# A minibinder against the ParE toxin

The starting design was a 77-residue minibinder that laid two helices against ParE, the toxin of a Bacteroidales parDE type II toxin-antitoxin system. All structures, and every gain, loss or tie reported here, were computed rather than measured.

Target sequence: MVLYSLQALDDFDDIFEGLLHWDKIELSVQFTQDYISELKKQCESIPSKLIHINTTYPDHKRFDEKVHRYRRNQNTIWYIIYDIDDNKNIYINKIISNHLTIEEQE

Starting design: MLSPYDIRKIRKYKRQGADLVELAADKIERLREVLESPGSSDAEISSALFDAIIAARAVPRTSDRFAEFLEERAREQ

Backbone model:
């Protein structure tokens, strides 16, 4: 199954906060919730992957060994950093974007 | 003295506050349903708990930001 560390939950909180209070444009609560729901769906899709790719960036590798990349749009990529055990349980440890200029692309 | 910009921010915070409380209430009710439903899987419980935690945390964070905004305005009076 997919399990989330306390750090991963804090990352979701920070993403929700950042989207909701973005200074340049007002994002609705519903849009923000939908954004979080899509990231959560990406995490939940990891057990179905045929290949689990190793994390390559040093800044990401300190959190865990595997990465799932989710390209949200042209300029935004989310890196979901996780581990997988022998029983195929997925442990989500960190969620990182390449940057947070989301509304400028949409 | 409140500017037109300040008035728009107050309206934004009022709207967000109401929507966030509604979202949190919905996620907490869903969690209650899942916990009380016989046959709910661990995955369903975990998912409902996740949603409730995220929504419940957002309410006080937004309230704190609004309080900070008001404090800044009070200091400029």
């Amino acid at each position: 199954m997919v399990l989330y560390s306390l750090q991963a939950l804090d990352d979701f909180d920070d993403i929700f906060e950042g989207l909701l209070h973005w200074d340049k444009i007002e994002l609705s609560v519903q849009f923000t919730q939908d954004y979080i729901s899509e990231l959560k769906k990406q995490c939940e899709s990891i057990p179905s992957k045929l290949i689990h790719i190793n994390t390559t960036y040093p800044d990401h590798k300190r959190f865990d060994e595997k990465v799932h990349r989710y390209r949200r749009n042209q300029n935004t990529i989310w890196y979901i950093i996780y581990d997988i055990d022998d029983n195929k349980n997925i442990y989500i440890n960190k969620i990182i974007s390449n940057h947070l200029t989301i509304e400028e692309q949409e | 003295m409140l500017s037109p910009y300040d008035i728009r921010k107050i309206r934004k915070y009022k709207r967000q506050g109401a929507d966030l409380v509604e979202l949190a209430a919905d996620k907490i009710e869903r969690l209650r349903e899942v916990l009380e439903s016989p046959g709910s899987s661990d995955a369903e419980i975990s998912s409902a708990l996740f949603d409730a935690i995220i929504a419940a945390r957002a309410v006080p964070r937004t309230s704190d930001r609004f309080a900070e905004f008001l404090e800044e305005r009070a200091r400029e009076q």

On helix 1, binder L20 and L23 rested against target F16 and V29, while binder R15 paired with target E26. On helix 2, binder F50 and I54 met target F12 and its neighbors, and binder D51 formed a salt bridge with target K40. Further along, binder R57, R61 and R65 faced the target's acidic D10, D13, D14 and E17.

Each candidate was compared with the template, the best design up to that point. Replacements always refer to binder residues.

## R15->H and I54->H

This variant was predicted to bind the target worse than the template. Binder R15 had paired with target E26, and I54 had lain against target F12 and F16. The candidate could not be placed reliably. Histidine is polar and mostly uncharged, so it may have suited neither role.

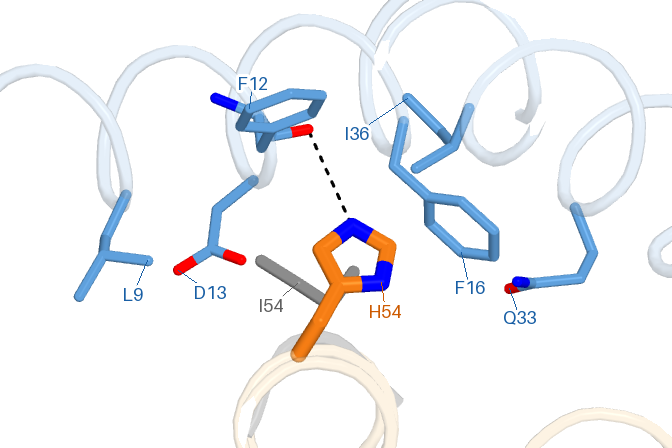
I54->H near target F12 and F16, with the old side chain gray, the new one orange and target residues blue. Only one of the repeated predictions is pictured each time, with dashes for its possible hydrogen bonds; a bond that most other predictions lack is treated as absent in the text.

## R15->V and D51->E

In the presence of these replacements, predicted binding appeared diminished. Binder V15 lost the salt bridge to target E26, and the longer E51 only grazed target K40. Binder S47 also lost its backbone hydrogen bond to K40, and T62 left target H21. Either replacement could have been responsible.

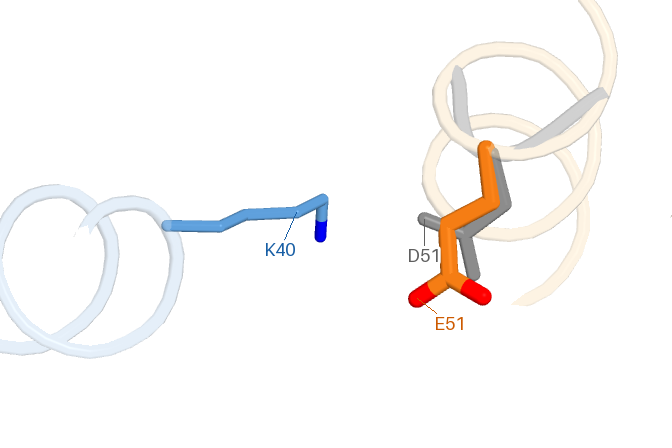
D51->E beside target K40.

## L20->H and R65->K

This variant's modelled engagement with the target faded sharply. Binder L20 had sat among target F16, L20 and V29, while R65 had bridged to target E17 and touched H21. No dependable binding mode emerged. Lysine kept the charge, whereas histidine brought polarity to a greasy patch, but their effects were not separated.

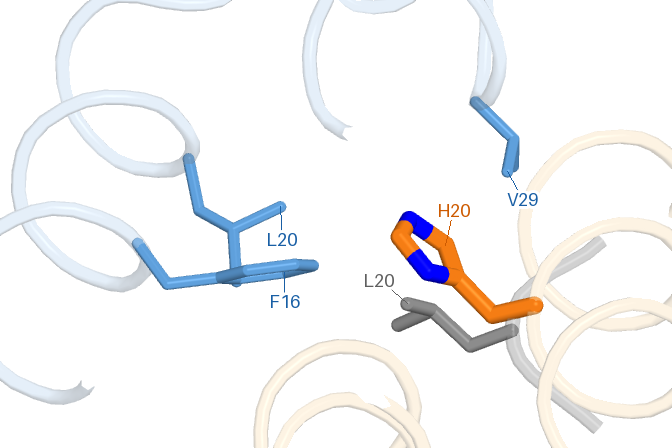
L20->H among target F16, L20 and V29.

## L20->A

The L20->A variant was expected to bind far worse. Its position on the target became uncertain. Alanine's methyl group presumably left empty much of the space that leucine had filled against target F16, L20 and V29.

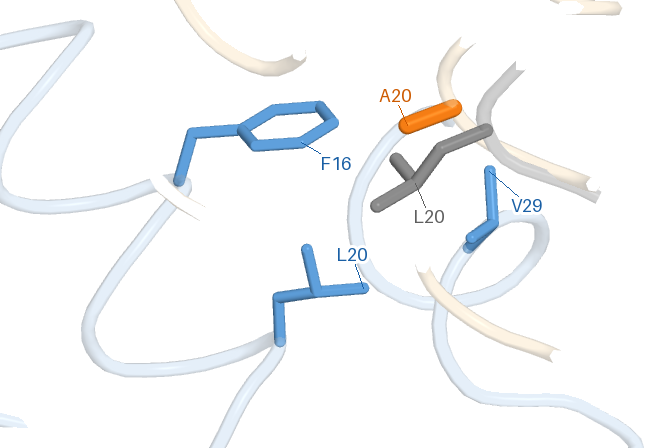
L20->A facing target F16, L20 and V29.

## D51->N

With D51->N, computed binding appeared weaker. Binder N51 made no lasting contact in place of the salt bridge to target K40, and S47 lost its backbone hydrogen bond to that lysine. Asparagine is close to aspartate in size, which suggested that the negative charge mattered.

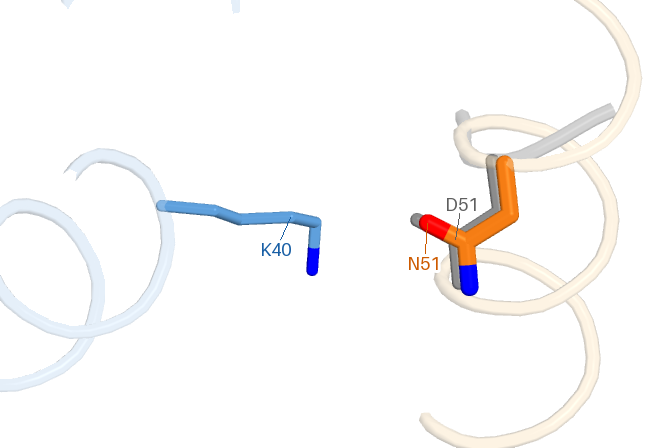
D51->N next to target K40.

## D51->S and R57->V

Predicted engagement fell steeply for this candidate. The replacements removed the charges that binder D51 had offered to target K40 and binder R57 to target D10 and D13. The complex could not be modelled with confidence, and the loss could not be assigned to either site.

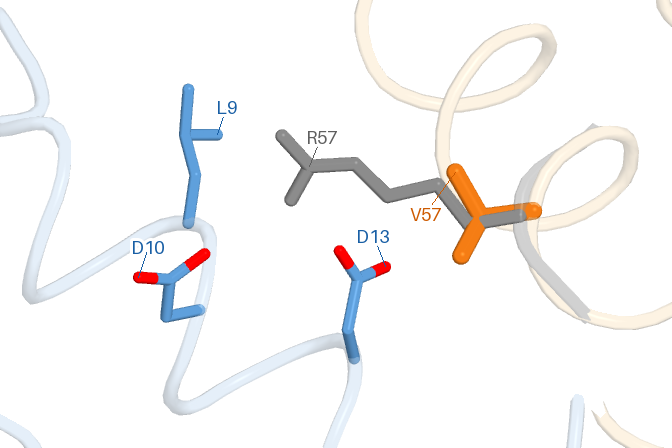
R57->V near target L9, D10 and D13.

## R15->E and I54->F

This variant probably bound worse, according to the predictions. Binder E15, now matching target E26 in charge, made no persistent contact. Binder F54 kept target F12 and F16 and reached I36, but binder L23 lost target F16 and V29, and R57 stopped resting on target D13. The ring may have displaced its neighbors, though the lost salt bridge was another possible cause.

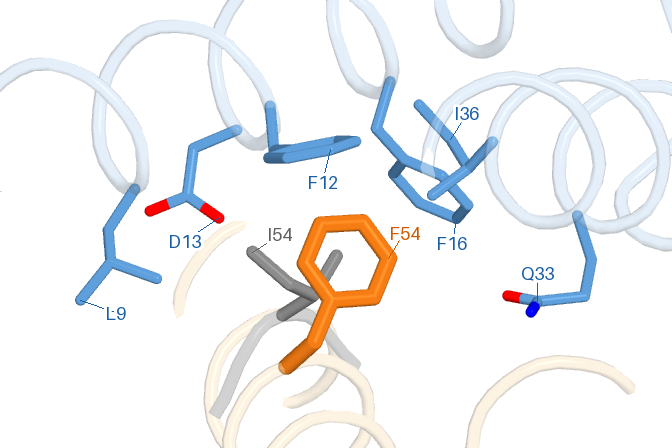
I54->F among target F12, F16 and I36.

## L23->F

In the presence of L23->F, modelled binding appeared greatly diminished. Binder L23 had fitted against target F16, V29 and Q33, and the candidate had no reliable placement. Phenylalanine is also hydrophobic, so its bulk and flat shape were the likelier problem.

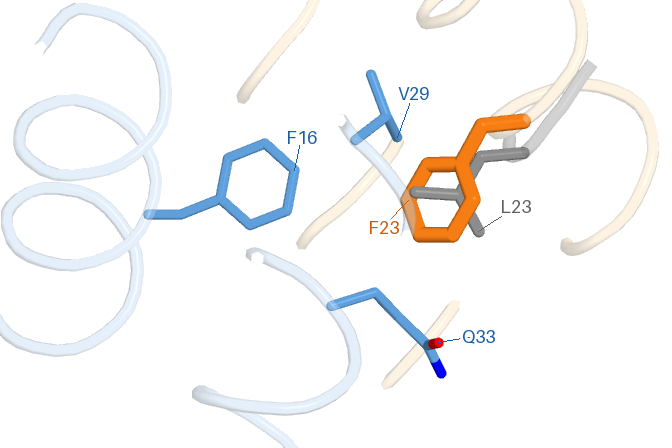
L23->F beside target F16, V29 and Q33.

## T62->E

The T62->E variant's predicted engagement remained about steady. Binder E62 kept threonine's hydrogen bond to target H21 and added contact with target L20, but came close to the like-charged target E17. Binder Q16 no longer leaned on target L20, nor I54 on target F12. Gains and losses may have cancelled, and the template kept T62.

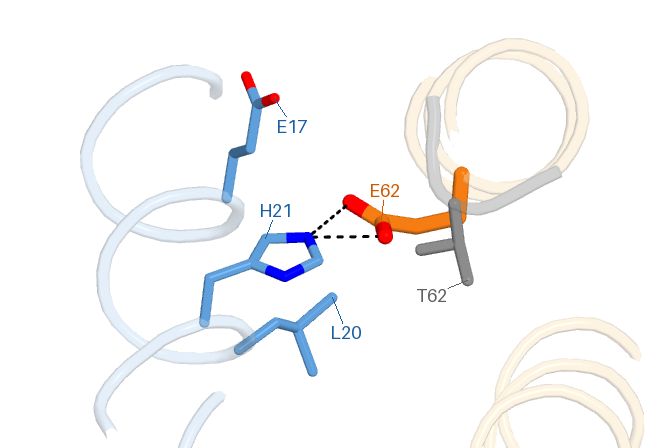
T62->E near target E17, L20 and H21.

## I54->W

The I54->W variant was predicted to bind far worse. Where isoleucine had nestled against target F12 and F16, tryptophan yielded no trustworthy complex. Its size probably exceeded the available room, consistent with the earlier candidates carrying rings here.

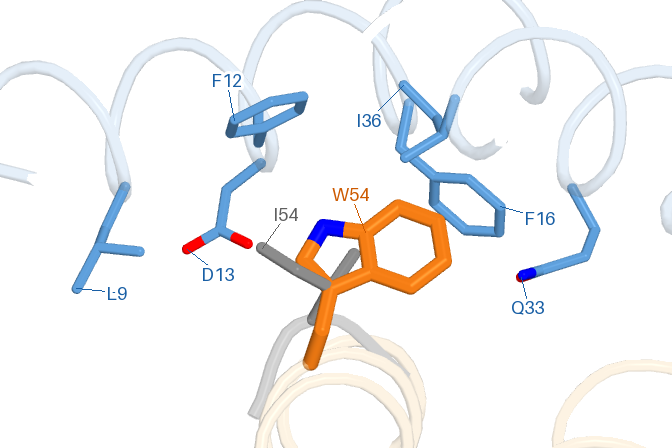
I54->W among target F12, F16 and I36.

## L20->T and R57->Q

With this pair, computed binding appeared essentially unaffected. Binder T20 lost target F16 and only brushed target L20 and V29. Binder Q57 stayed against target D13 without arginine's salt bridges, while R61 gained one to D13 and T62 left target H21. The contacts did not readily explain the tie; one replacement may have offset the other. Neither was kept.

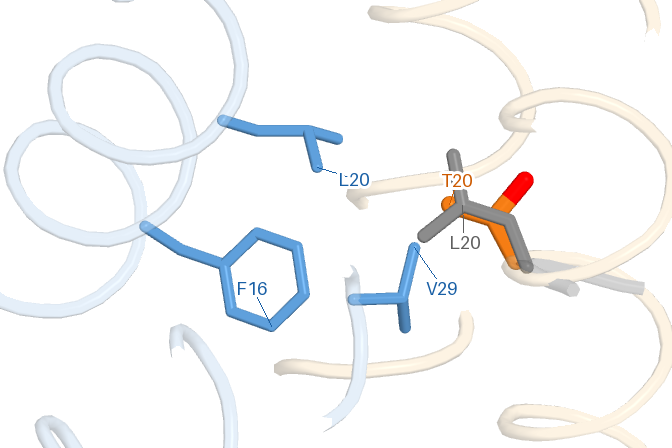
L20->T facing target F16, L20 and V29.

## R57->N

The R57->N variant's modelled engagement intensified, and it became the template. Binder N57 traded salt bridges with target D10 and D13 for a hydrogen bond to D13, against which it still rested. A short amide may be cheaper to hold in place than a flexible arginine, but the contacts alone did not explain the gain.

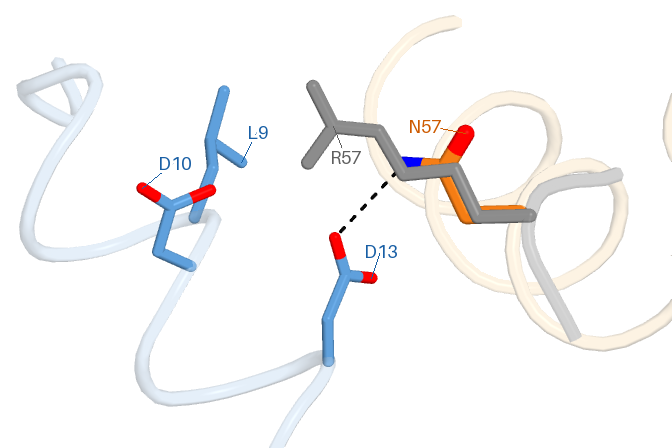
R57->N near target D10 and D13.

## D51->S

This variant was expected to bind far worse than the new template. Binder S51 lost hold of target K40. The hydrogen bonds from binder S47's backbone to K40 and from R61 to target D13's backbone also disappeared. As with asparagine, a neutral side chain apparently could not stand in for aspartate.

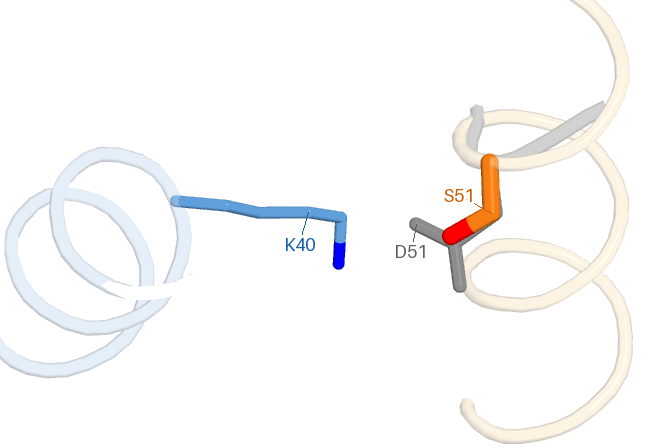
D51->S beside target K40.

## S47->W and T62->Y

In the presence of these replacements, predicted binding appeared much reduced. Binder W47 exchanged serine's hydrogen bonds to target K40 for contact with target K40, K41 and E44, while Y62 scarcely reached target H21. Binder F50 shifted from target Y4 toward I36, and D51 lost its salt bridge. Added bulk at either site may have unseated helix 2.

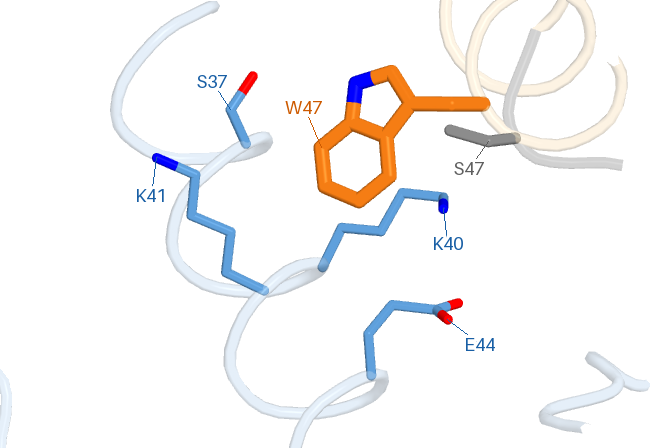
S47->W near target K40, K41 and E44.

## D19->E and F50->V

Computed engagement strengthened, and both replacements entered the template. Binder E19 touched target V29 as aspartate had, while V50 kept target Y4, L9 and K40 but gave up F12. Binder S47 gained a hydrogen bond to target E44, D51 settled against K40, and I54 moved from target F16 to I36. Binder Q16 lost its hydrogen bond to target L20's backbone, and L23 lost target V29. The smaller valine may have let helix 2 reseat, although neither replacement was tested alone.

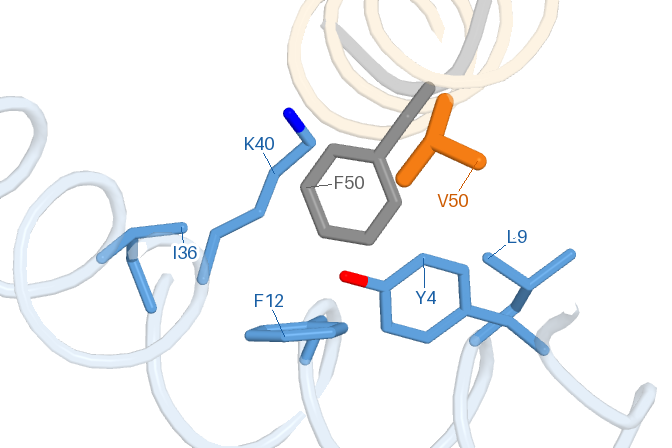
F50->V among target Y4, L9, F12 and K40.

## L20->I

The L20->I variant probably bound worse, going by the prediction. Binder I20 still met target F16, L20 and V29, but binder K12 lost target E26. Branching nearer the backbone may have nudged helix 1, though the contacts revealed little.

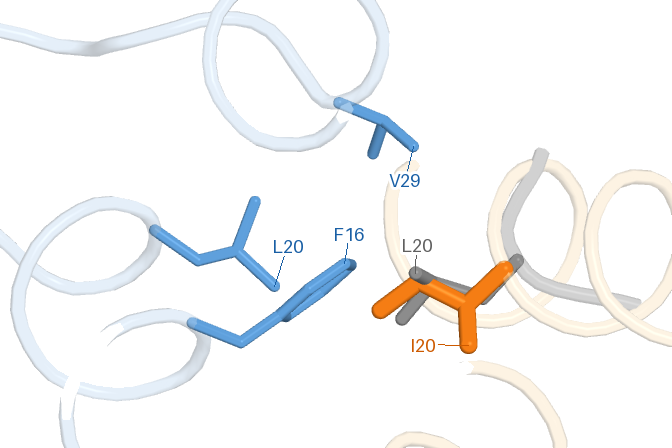
L20->I against target F16, L20 and V29.

## K27->M and N57->R

With this pair, modelled binding appeared strongly diminished. Binder M27, like the lysine before it, hardly reached target Q33, while R57 restored the salt bridges to target D10 and D13. Binder Q16 and L23 recovered their lost contacts, but S47 lost target E44 and I54 lost target I36. The result fitted the earlier preference for N57, though M27 may have contributed.

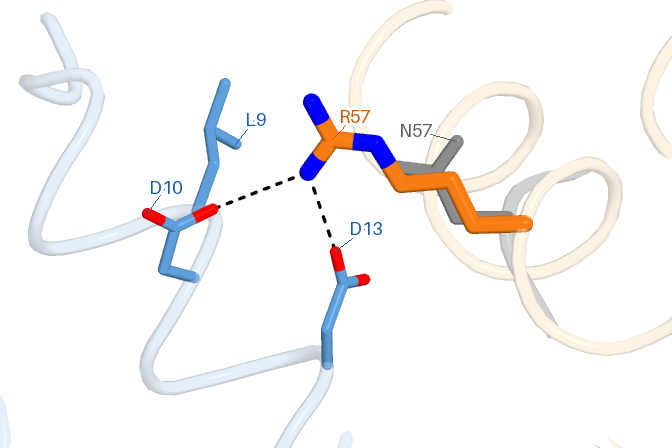
N57->R near target D10 and D13.

## Q16->D

The Q16->D variant's predicted engagement intensified, and it became the template. Binder D16 kept glutamine's contact with target L20 and added V29, while binder K12 gained hydrogen bonds to the backbone of target L20 and L27. Aspartate, one helical turn from K12, may have helped orient that lysine.

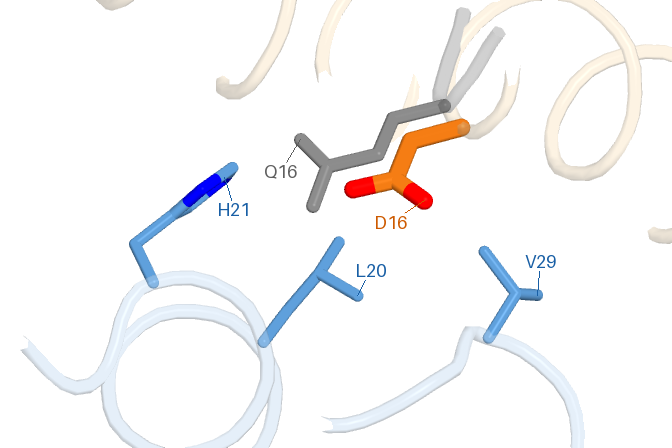
Q16->D near target L20, H21 and V29.

## The resulting design

The best design carried Q16->D, D19->E, F50->V and R57->N. It was predicted to bind far better than the start, with a confidently modelled interface.

Final design: MLSPYDIRKIRKYKRDGAELVELAADKIERLREVLESPGSSDAEISSALVDAIIAANAVPRTSDRFAEFLEERAREQ

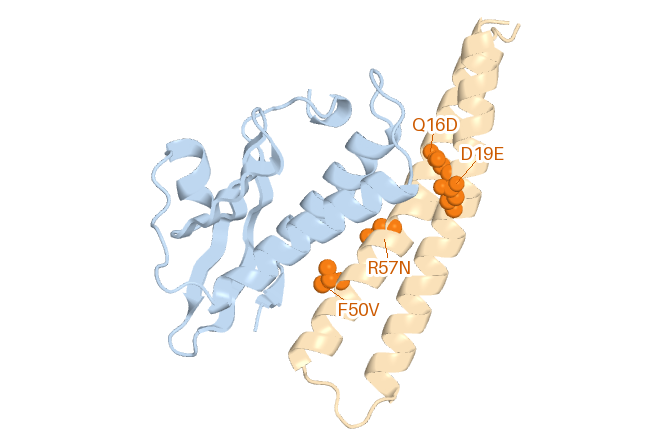
The final complex, with the target pale blue, the binder pale orange and the changed side chains as orange spheres.

## What the target wanted from a binder

The predictions favored medium-sized aliphatic residues over target F12, F16, V29 and I36: leucine at binder positions 20 and 23, and isoleucine at 54. Candidates with rings at these positions all fared worse, as did alanine or isoleucine at 20; threonine there tied only alongside R57->Q. Binder V50 was favored together with E19.

Among polar contacts, the predictions favored binder D51 opposite target K40 over neutral substitutes, with the small S47 hydrogen bonding nearby. Binder R61 and R65 faced target D14 and E17 in the final model, and threonine or glutamate at binder 62 served target H21. Candidates that replaced binder R15 lost ground, though always with another change. Extra salt bridges were not automatically rewarded: short polar residues were preferred at binder 57, where asparagine met target D13, and at binder 16, where aspartate accompanied K12's new bonds to the target backbone.